User: The target is a bacterial excinuclease ABC C subunit domain protein: MGSGPPATLCVALRAGIMVNMYFFTYVLKSKVDHKLYVGWTIDLKKRLDQHNKGLVESTKSRKPFKLVYFEGCLSKEKAIRREKQLKTGFGRAYLKRRI

The starting nanobody, numbered sequentially along its chain, is: QVKLQESGGGLVQPGGSLRLSCASSVPLSSIIAMGWYRQAPGKQRELVAGINNDGSTLYADSVKGRFTISRDDAKNTVFLQMNSLTTEDTAVYYCNAEIYRGGKLYEYWGQGTQVTVSS

Backbone model:
Amino acid sequence: MGSGPPATLCVALRAGIMVNMYFFTYVLKSKVDHKLYVGWTIDLKKRLDQHNKGLVESTKSRKPFKLVYFEGCLSKEKAIRREKQLKTGFGRAYLKRRI
Amino acid sequence: QVKLQESGGGLVQPGGSLRLSCASSVPLSSIIAMGWYRQAPGKQRELVAGINNDGSTLYADSVKGRFTISRDDAKNTVFLQMNSLTTEDTAVYYCNAEIYRGGKLYEYWGQGTQVTVSS
């Protein structure tokens, strides 16, 4: 199950209450090269842990990381689109004002 | 190959206006983000204005309220309307486009157009 909501939200789902599942676009800063990495996930805590354990091939050589920004939304498609946008020069300028 | 062609630069007096155009050889719908950068003599190239594929815009603080970026998808063209120009706006202005192809982000630049603001 690709839900990454807070523990409180997960408890509400167990009680049979339908709540929204969040999709996250996130930004990490490498403590090694001080450059950004942008990704998306449904479980932010788990994904950050994977990056810092060297389990993500694209970032393995750049660990450890600090989470410096994230956005949540209710659409997987929009989280993926946002990830692509944040990797552009437009995205870097946007992030400069938020990080 | 993606080609970007700028036009509309020139010489203008302080307080004047110019409109830059950037024609793209590919549909704008295929481009994640487009923008205008500028480089003044002795300075690094800086983002002036950007527009992404959902229509969201972003401006450098130095031009906010004076410059407007827009796009015309039918003409495959992005515009920069520059009002209330000052000598600090003198630079070569470059059009930029960023496109995903095969999972990789590629960046394309125009040749640049000179904007000179002179009293």

Reply: All structures and binding effects here are computed predictions, not experimental measurements.

User: What does the nanobody mutation I32T in CDR1 do?

Reply: The modelled interaction gets stronger. Ile32 lies against the target's Gln85 and Thr88; threonine keeps both and adds Lys84. The binder's Tyr37, Leu47 and Asn96 also reach target Phe90, while Leu105 leaves target Lys87. A smaller, more polar side chain may sit better on this polar patch. I32T enters the working design.

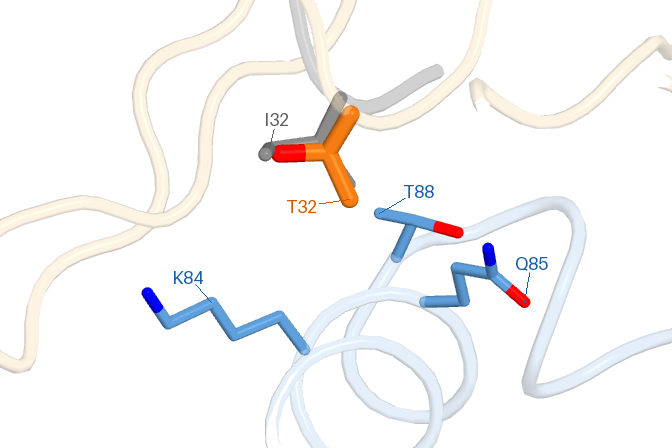
I32T beside target Lys84, Gln85 and Thr88, with the old side chain gray, the new one orange and the target's residues blue. Here and below, any dashes link polar atoms that lie close in one sampled model; the discussion ignores those that don't recur across predictions.

User: And M34L in CDR1 with N53D in CDR2?

Reply: The modelled interaction is essentially unchanged. Asp53, like the asparagine, touches target Arg81 and hydrogen-bonds to Gln85. Leu34 gives up methionine's faint contact with target Phe90, which trades binder Tyr37 and Asn96 for Asn52 and Glu98. Neither mutation is kept.

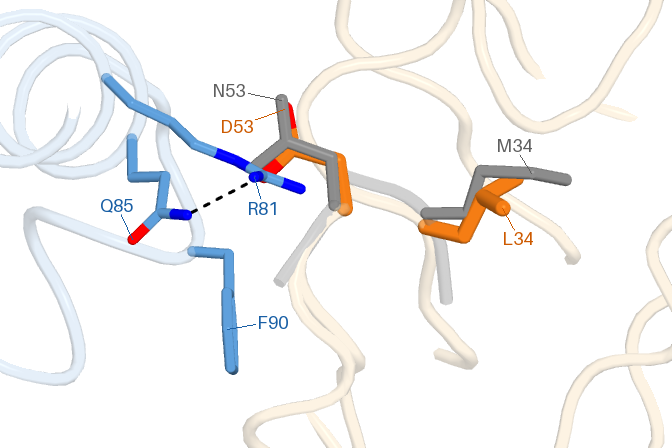
N53D and M34L with target Arg81, Gln85 and Phe90.

User: What about D54E in CDR2?

Reply: This makes the modelled interaction much weaker. Asp54 rests against target Arg81 and hydrogen-bonds to Gln85. Glutamate has the same charge and one more carbon, yet no reliable bound arrangement emerges, so there are no new contacts to explain the drop. Asp54 stays.

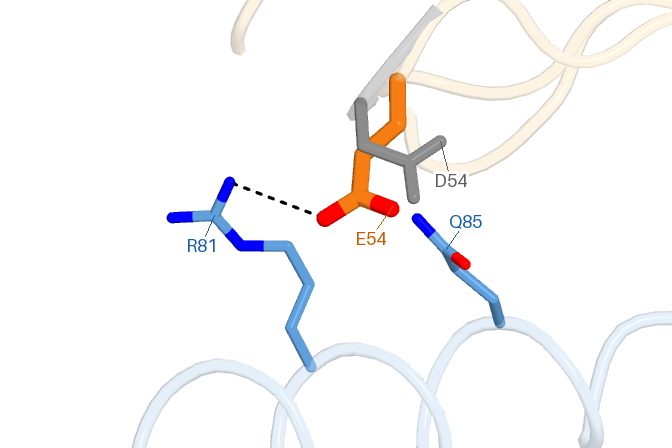
D54E near target Arg81 and Gln85.

User: Suppose CDR2 takes N53G and Y59V.

Reply: The modelled interaction weakens sharply. Gly53 has no side chain to hold target Arg81 and Gln85, and the binder's Tyr37, Leu47 and Asn96 come off target Phe90, although Asn52 reaches it. Val59 preserves the backbone hydrogen bond to target Arg97. That suggests glycine is the costlier change, though neither is tested alone. Both are dropped.

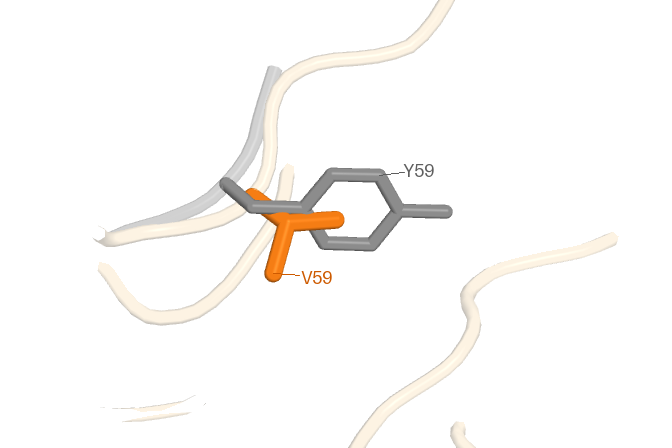
Y59V, with no target residue near enough to be drawn.

User: How does N53D fare with N96R in CDR3?

Reply: The pair strengthens the modelled interaction. Asp53 retains target Arg81 and Gln85, and Arg96 touches target Phe90 as asparagine did. The binder's Glu98 now leans against Phe90 and hydrogen-bonds to its backbone. An acid plausibly suits Arg81, and arginine can lie along an aromatic ring, but the credit can't be divided. Both join the working design.

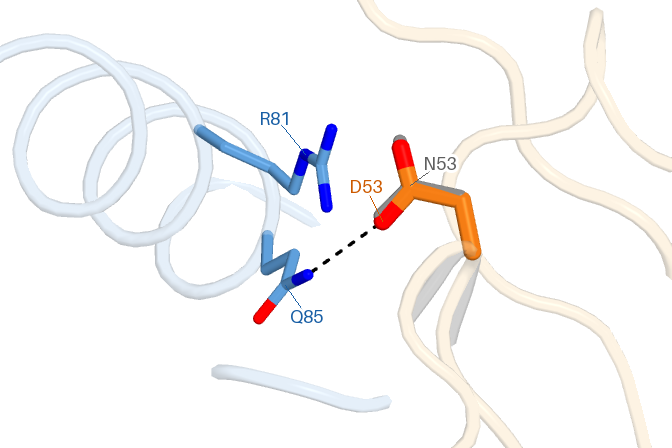
N53D with target Arg81 and Gln85.

User: What if D54E comes with Y100F in CDR3?

Reply: The result is a weaker modelled interaction. Glu54 keeps the hydrogen bond to target Gln85 and adds a salt bridge to Arg81, while Phe100 meets target Lys84 and Lys87 as tyrosine did. However, binder Asp53 loses Arg81, and Leu58 and Arg96 lose target Phe90. Those losses may outweigh the gains, and the pair is set aside.

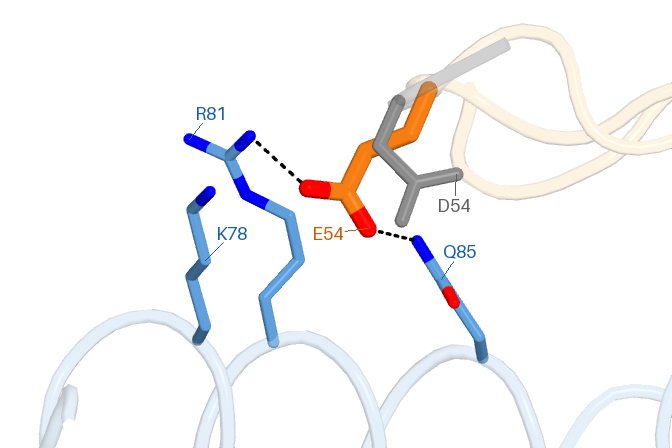
D54E with target Lys78, Arg81 and Gln85.

User: Next, L58V in CDR2 and R96V?

Reply: The modelled interaction holds about level. Val58 keeps leucine's contacts with target Phe90 and Ala93 and adds Tyr94, while Val96 still touches Phe90. This hydrophobic patch seems to accept smaller nonpolar groups, and a positive charge at binder position 96 looks dispensable in this pairing. The working design keeps Leu58 and Arg96.

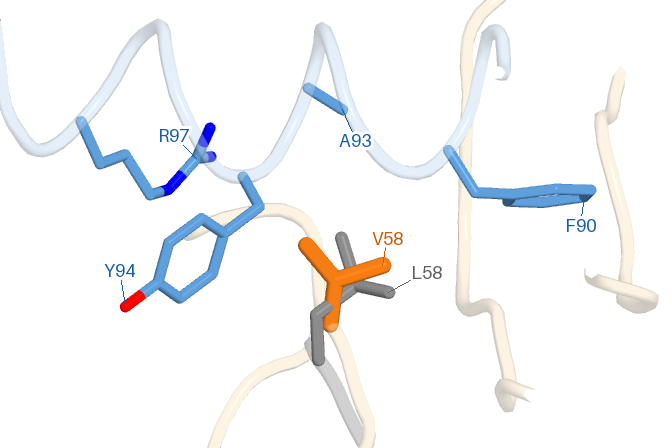
L58V with target Phe90, Ala93, Tyr94 and Arg97.

User: What happens with S56R in CDR2 and E98K in CDR3?

Reply: The modelled interaction becomes far weaker, and the nanobody has no dependable placement. Ser56 only grazes target Arg82 and Gln85, but Glu98 touches target Thr88 and Phe90 and hydrogen-bonds to the backbone of Gly89 and Phe90. Lysine cannot accept such bonds, and both mutations bring positive charge to a basic surface. Either could be responsible, and neither is kept.

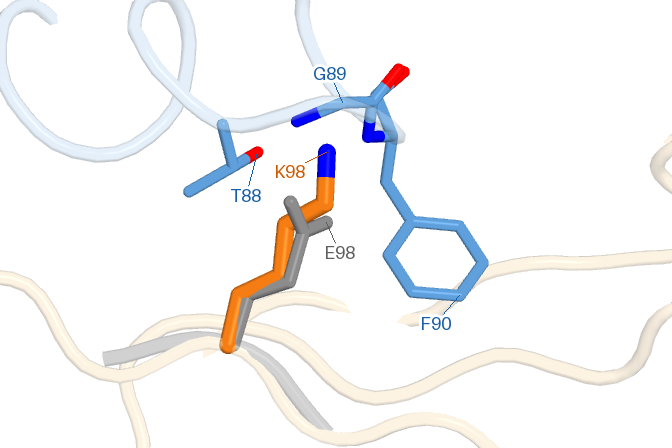
E98K, overlaid on the earlier design's pose, with target Thr88, Gly89 and Phe90.

User: And L105S, also in CDR3?

Reply: It weakens the modelled interaction. Leu105 sits against target Thr88, whereas serine merely brushes Lys87, and the binder's Glu98 loses its nonpolar contact with target Phe90. Leucine's bulk probably covers Thr88 and helps position the loop, so it stays.

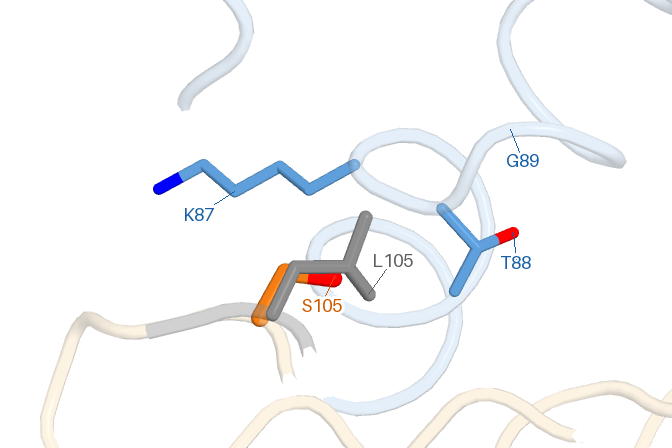
L105S with target Lys87, Thr88 and Gly89.

User: What does restoring isoleucine with T32I do alongside S56V?

Reply: A much weaker modelled interaction follows. Ile32 keeps target Lys84 and Gln85 but loses Thr88, and Val56 skims target Phe90 instead of Arg82 and Gln85. Binder Tyr37 and Leu47 leave Phe90 and Asp53 leaves target Arg81, though Asp54 gains a salt bridge there. This fits the first step's preference for threonine, but valine may contribute. Both are discarded.

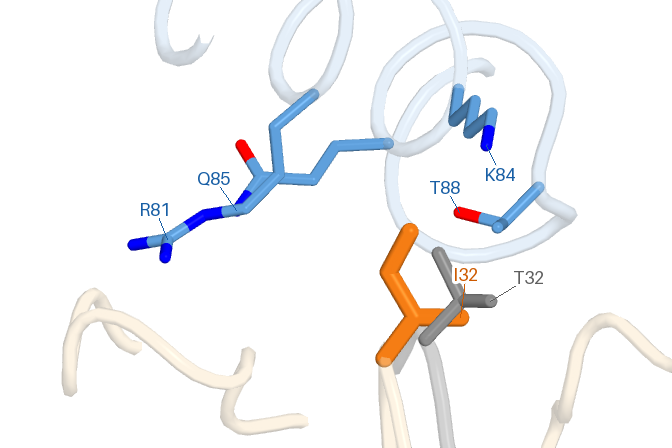
T32I with target Arg81, Lys84, Gln85 and Thr88.

User: How about M34D with G50L in CDR2?

Reply: The modelled interaction is far weaker, with no trustworthy complex predicted. Met34 and Gly50 each make only glancing contact with target Phe90. Leucine may crowd that ring, and aspartate puts a charge at a position that usually points into the nanobody's core. These remain inferences, and the working design stands.

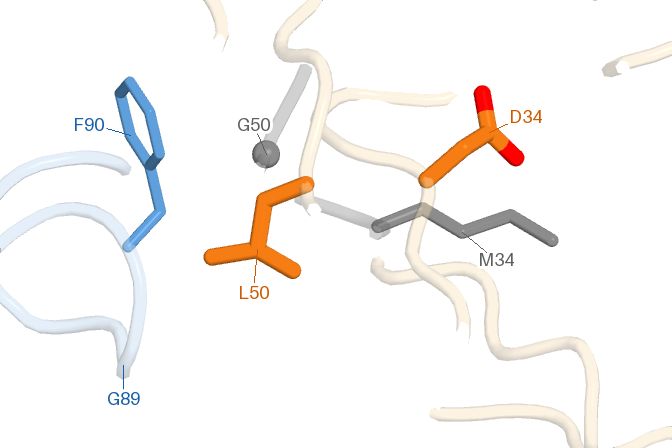
G50L and M34D with target Gly89 and Phe90.

User: What about N52F in CDR2 together with D54E?

Reply: Together they make the modelled interaction stronger. Asn52 touches only target Gln85, while phenylalanine also reaches Phe90 and Gly91, plausibly by laying its ring on that nonpolar surface. Glu54 keeps the Gln85 hydrogen bond and adds contact with target Arg81. D54E fared poorly in two earlier steps, so its effect may depend on its neighbours; N52F is never tested alone. Both are carried forward.

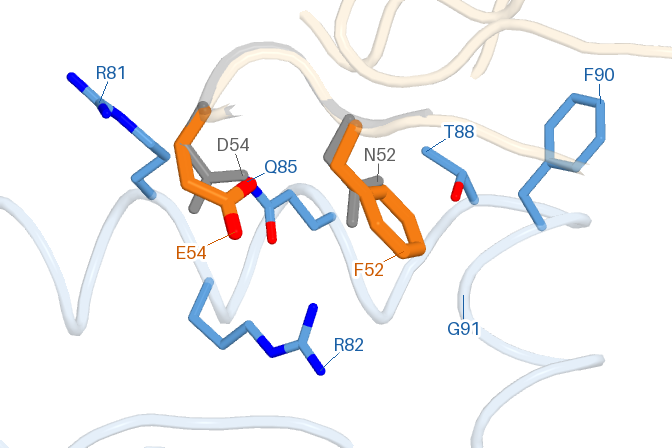
N52F and D54E with target Arg81, Arg82, Gln85, Thr88, Phe90 and Gly91.

User: And S56E with Y59F?

Reply: There is little change in the modelled interaction. Where serine grazes target Arg82, Glu56 forms a salt bridge and also touches Tyr94. Phe59 stays as marginal to target Arg97 as tyrosine. Binder Glu54 gains a salt bridge to target Arg81, but binder Lys64 approaches Arg97, and repulsion there may offset the new pairs. Neither mutation is adopted.

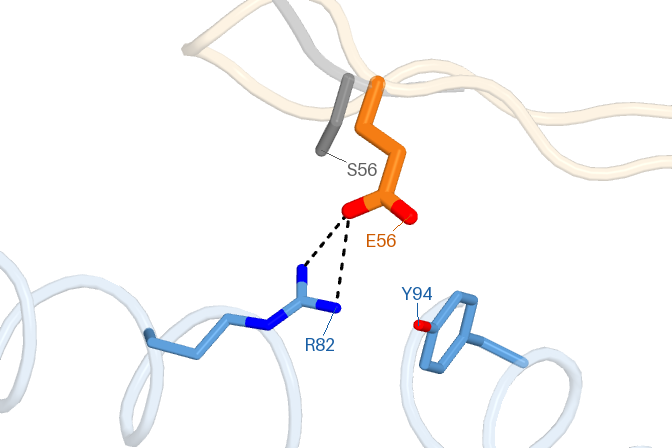
S56E with target Arg82 and Tyr94.

User: What does adding a hydroxyl with F52Y do?

Reply: The modelled interaction gets weaker. Tyr52 keeps target Gln85 and Gly91 but loses Phe90. Binder Leu58 also leaves target Ala93, and Lys64 nears the like-charged target Arg97. Accommodating the polar hydroxyl may displace the ring, so Phe52 remains.

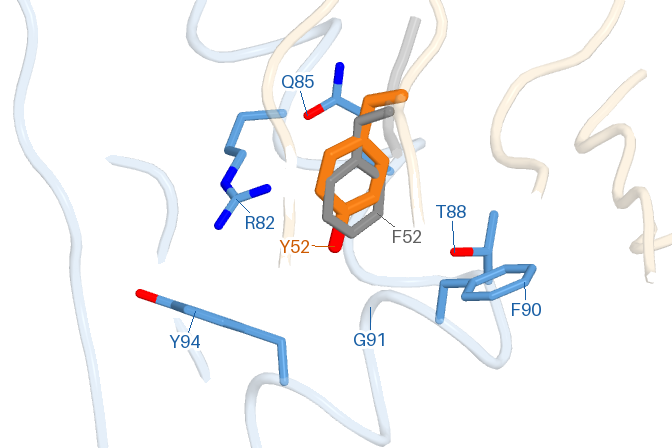
F52Y with target Arg82, Gln85, Thr88, Phe90, Gly91 and Tyr94.

User: How do G35I in CDR1 and Y100F fare?

Reply: They weaken the modelled interaction. Ile35 makes fuller contact with target Phe90 than glycine, and Phe100 retains target Lys84 and Lys87. Despite a few gains elsewhere, binder Tyr37 loses Phe90, Thr32 loses Lys84 and Ala33 loses target Thr88. The added bulk may shift the fit, although Y100F also appeared in an earlier weaker pair. Neither is kept.

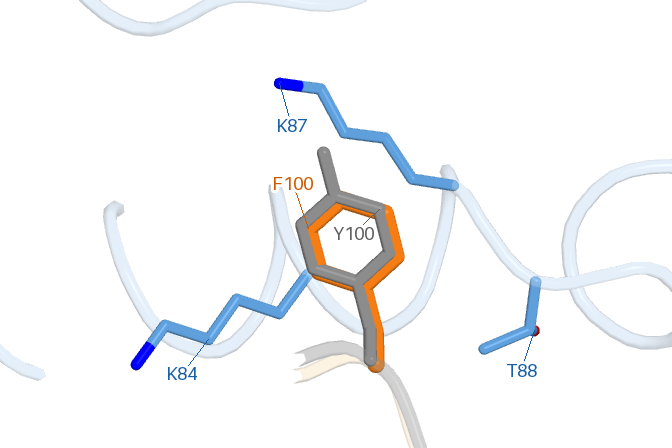
Y100F with target Lys84, Lys87 and Thr88.

User: And F52D?

Reply: The modelled interaction weakens greatly. Asp52 still touches target Gln85 and Phe90 but loses Gly91, and binder Arg96 and Glu98 no longer lie against Phe90. A new salt bridge from binder Glu54 to target Arg81 and a hydrogen bond from Tyr100 to target Lys87 don't compensate. A small charged group probably covers this nonpolar spot poorly. Phe52 stays.

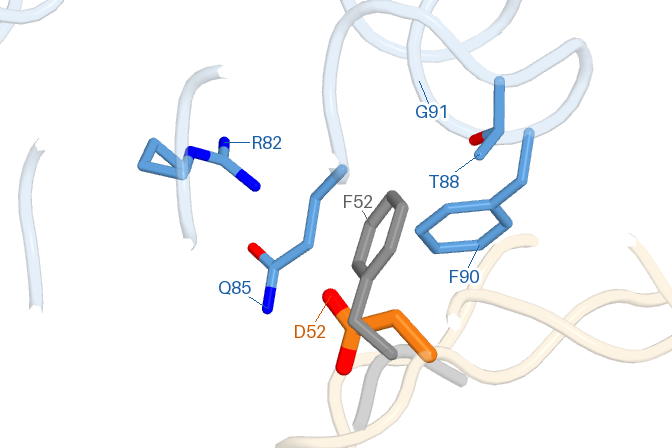
F52D with target Arg82, Gln85, Thr88, Phe90 and Gly91.

User: Which design is best overall?

Reply: The working design carrying I32T, N52F, N53D, D54E and N96R, whose modelled interaction is far stronger than the starting nanobody's and whose interface is confidently predicted: QVKLQESGGGLVQPGGSLRLSCASSVPLSSITAMGWYRQAPGKQRELVAGIFDEGSTLYADSVKGRFTISRDDAKNTVFLQMNSLTTEDTAVYYCRAEIYRGGKLYEYWGQGTQVTVSS

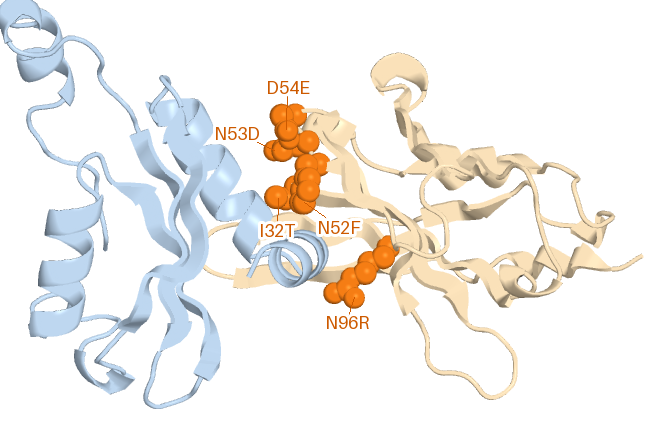
The whole final complex, with the target pale blue, the binder pale orange and side chains that differ from the start as orange spheres.

User: So what does this target want from a binder?

Reply: The predictions favor enclosing target Phe90, here with the binder's Ala33, Tyr37, Leu47, Phe52, Leu58, Arg96 and Glu98. Position 52 does better with phenylalanine than with tyrosine or aspartate, while 58 and 96 together tolerate valine.

Along the target's polar stretch, they favor a small polar threonine at binder position 32, and hydrogen-bonding side chains at 53 and 54 facing Arg81 and Gln85, with Glu54 favored only alongside Phe52. In CDR3, Glu98 bonds to the target's Gly89 and Phe90 backbone, Tyr100 lies against Lys84 and Lys87, and Leu105 covers Thr88. Framework Asp61 pairs with target Arg97.

Avoid shrinking Leu105 to serine. Paired mutations also suggest avoiding glycine at binder position 53, a charge at 34, bulk at 35 or 50, and positive charge at 56 or 98. Extra salt bridges alone do not ensure stronger predicted binding, and every weaker variant with a defined pose loses some contact with target Phe90.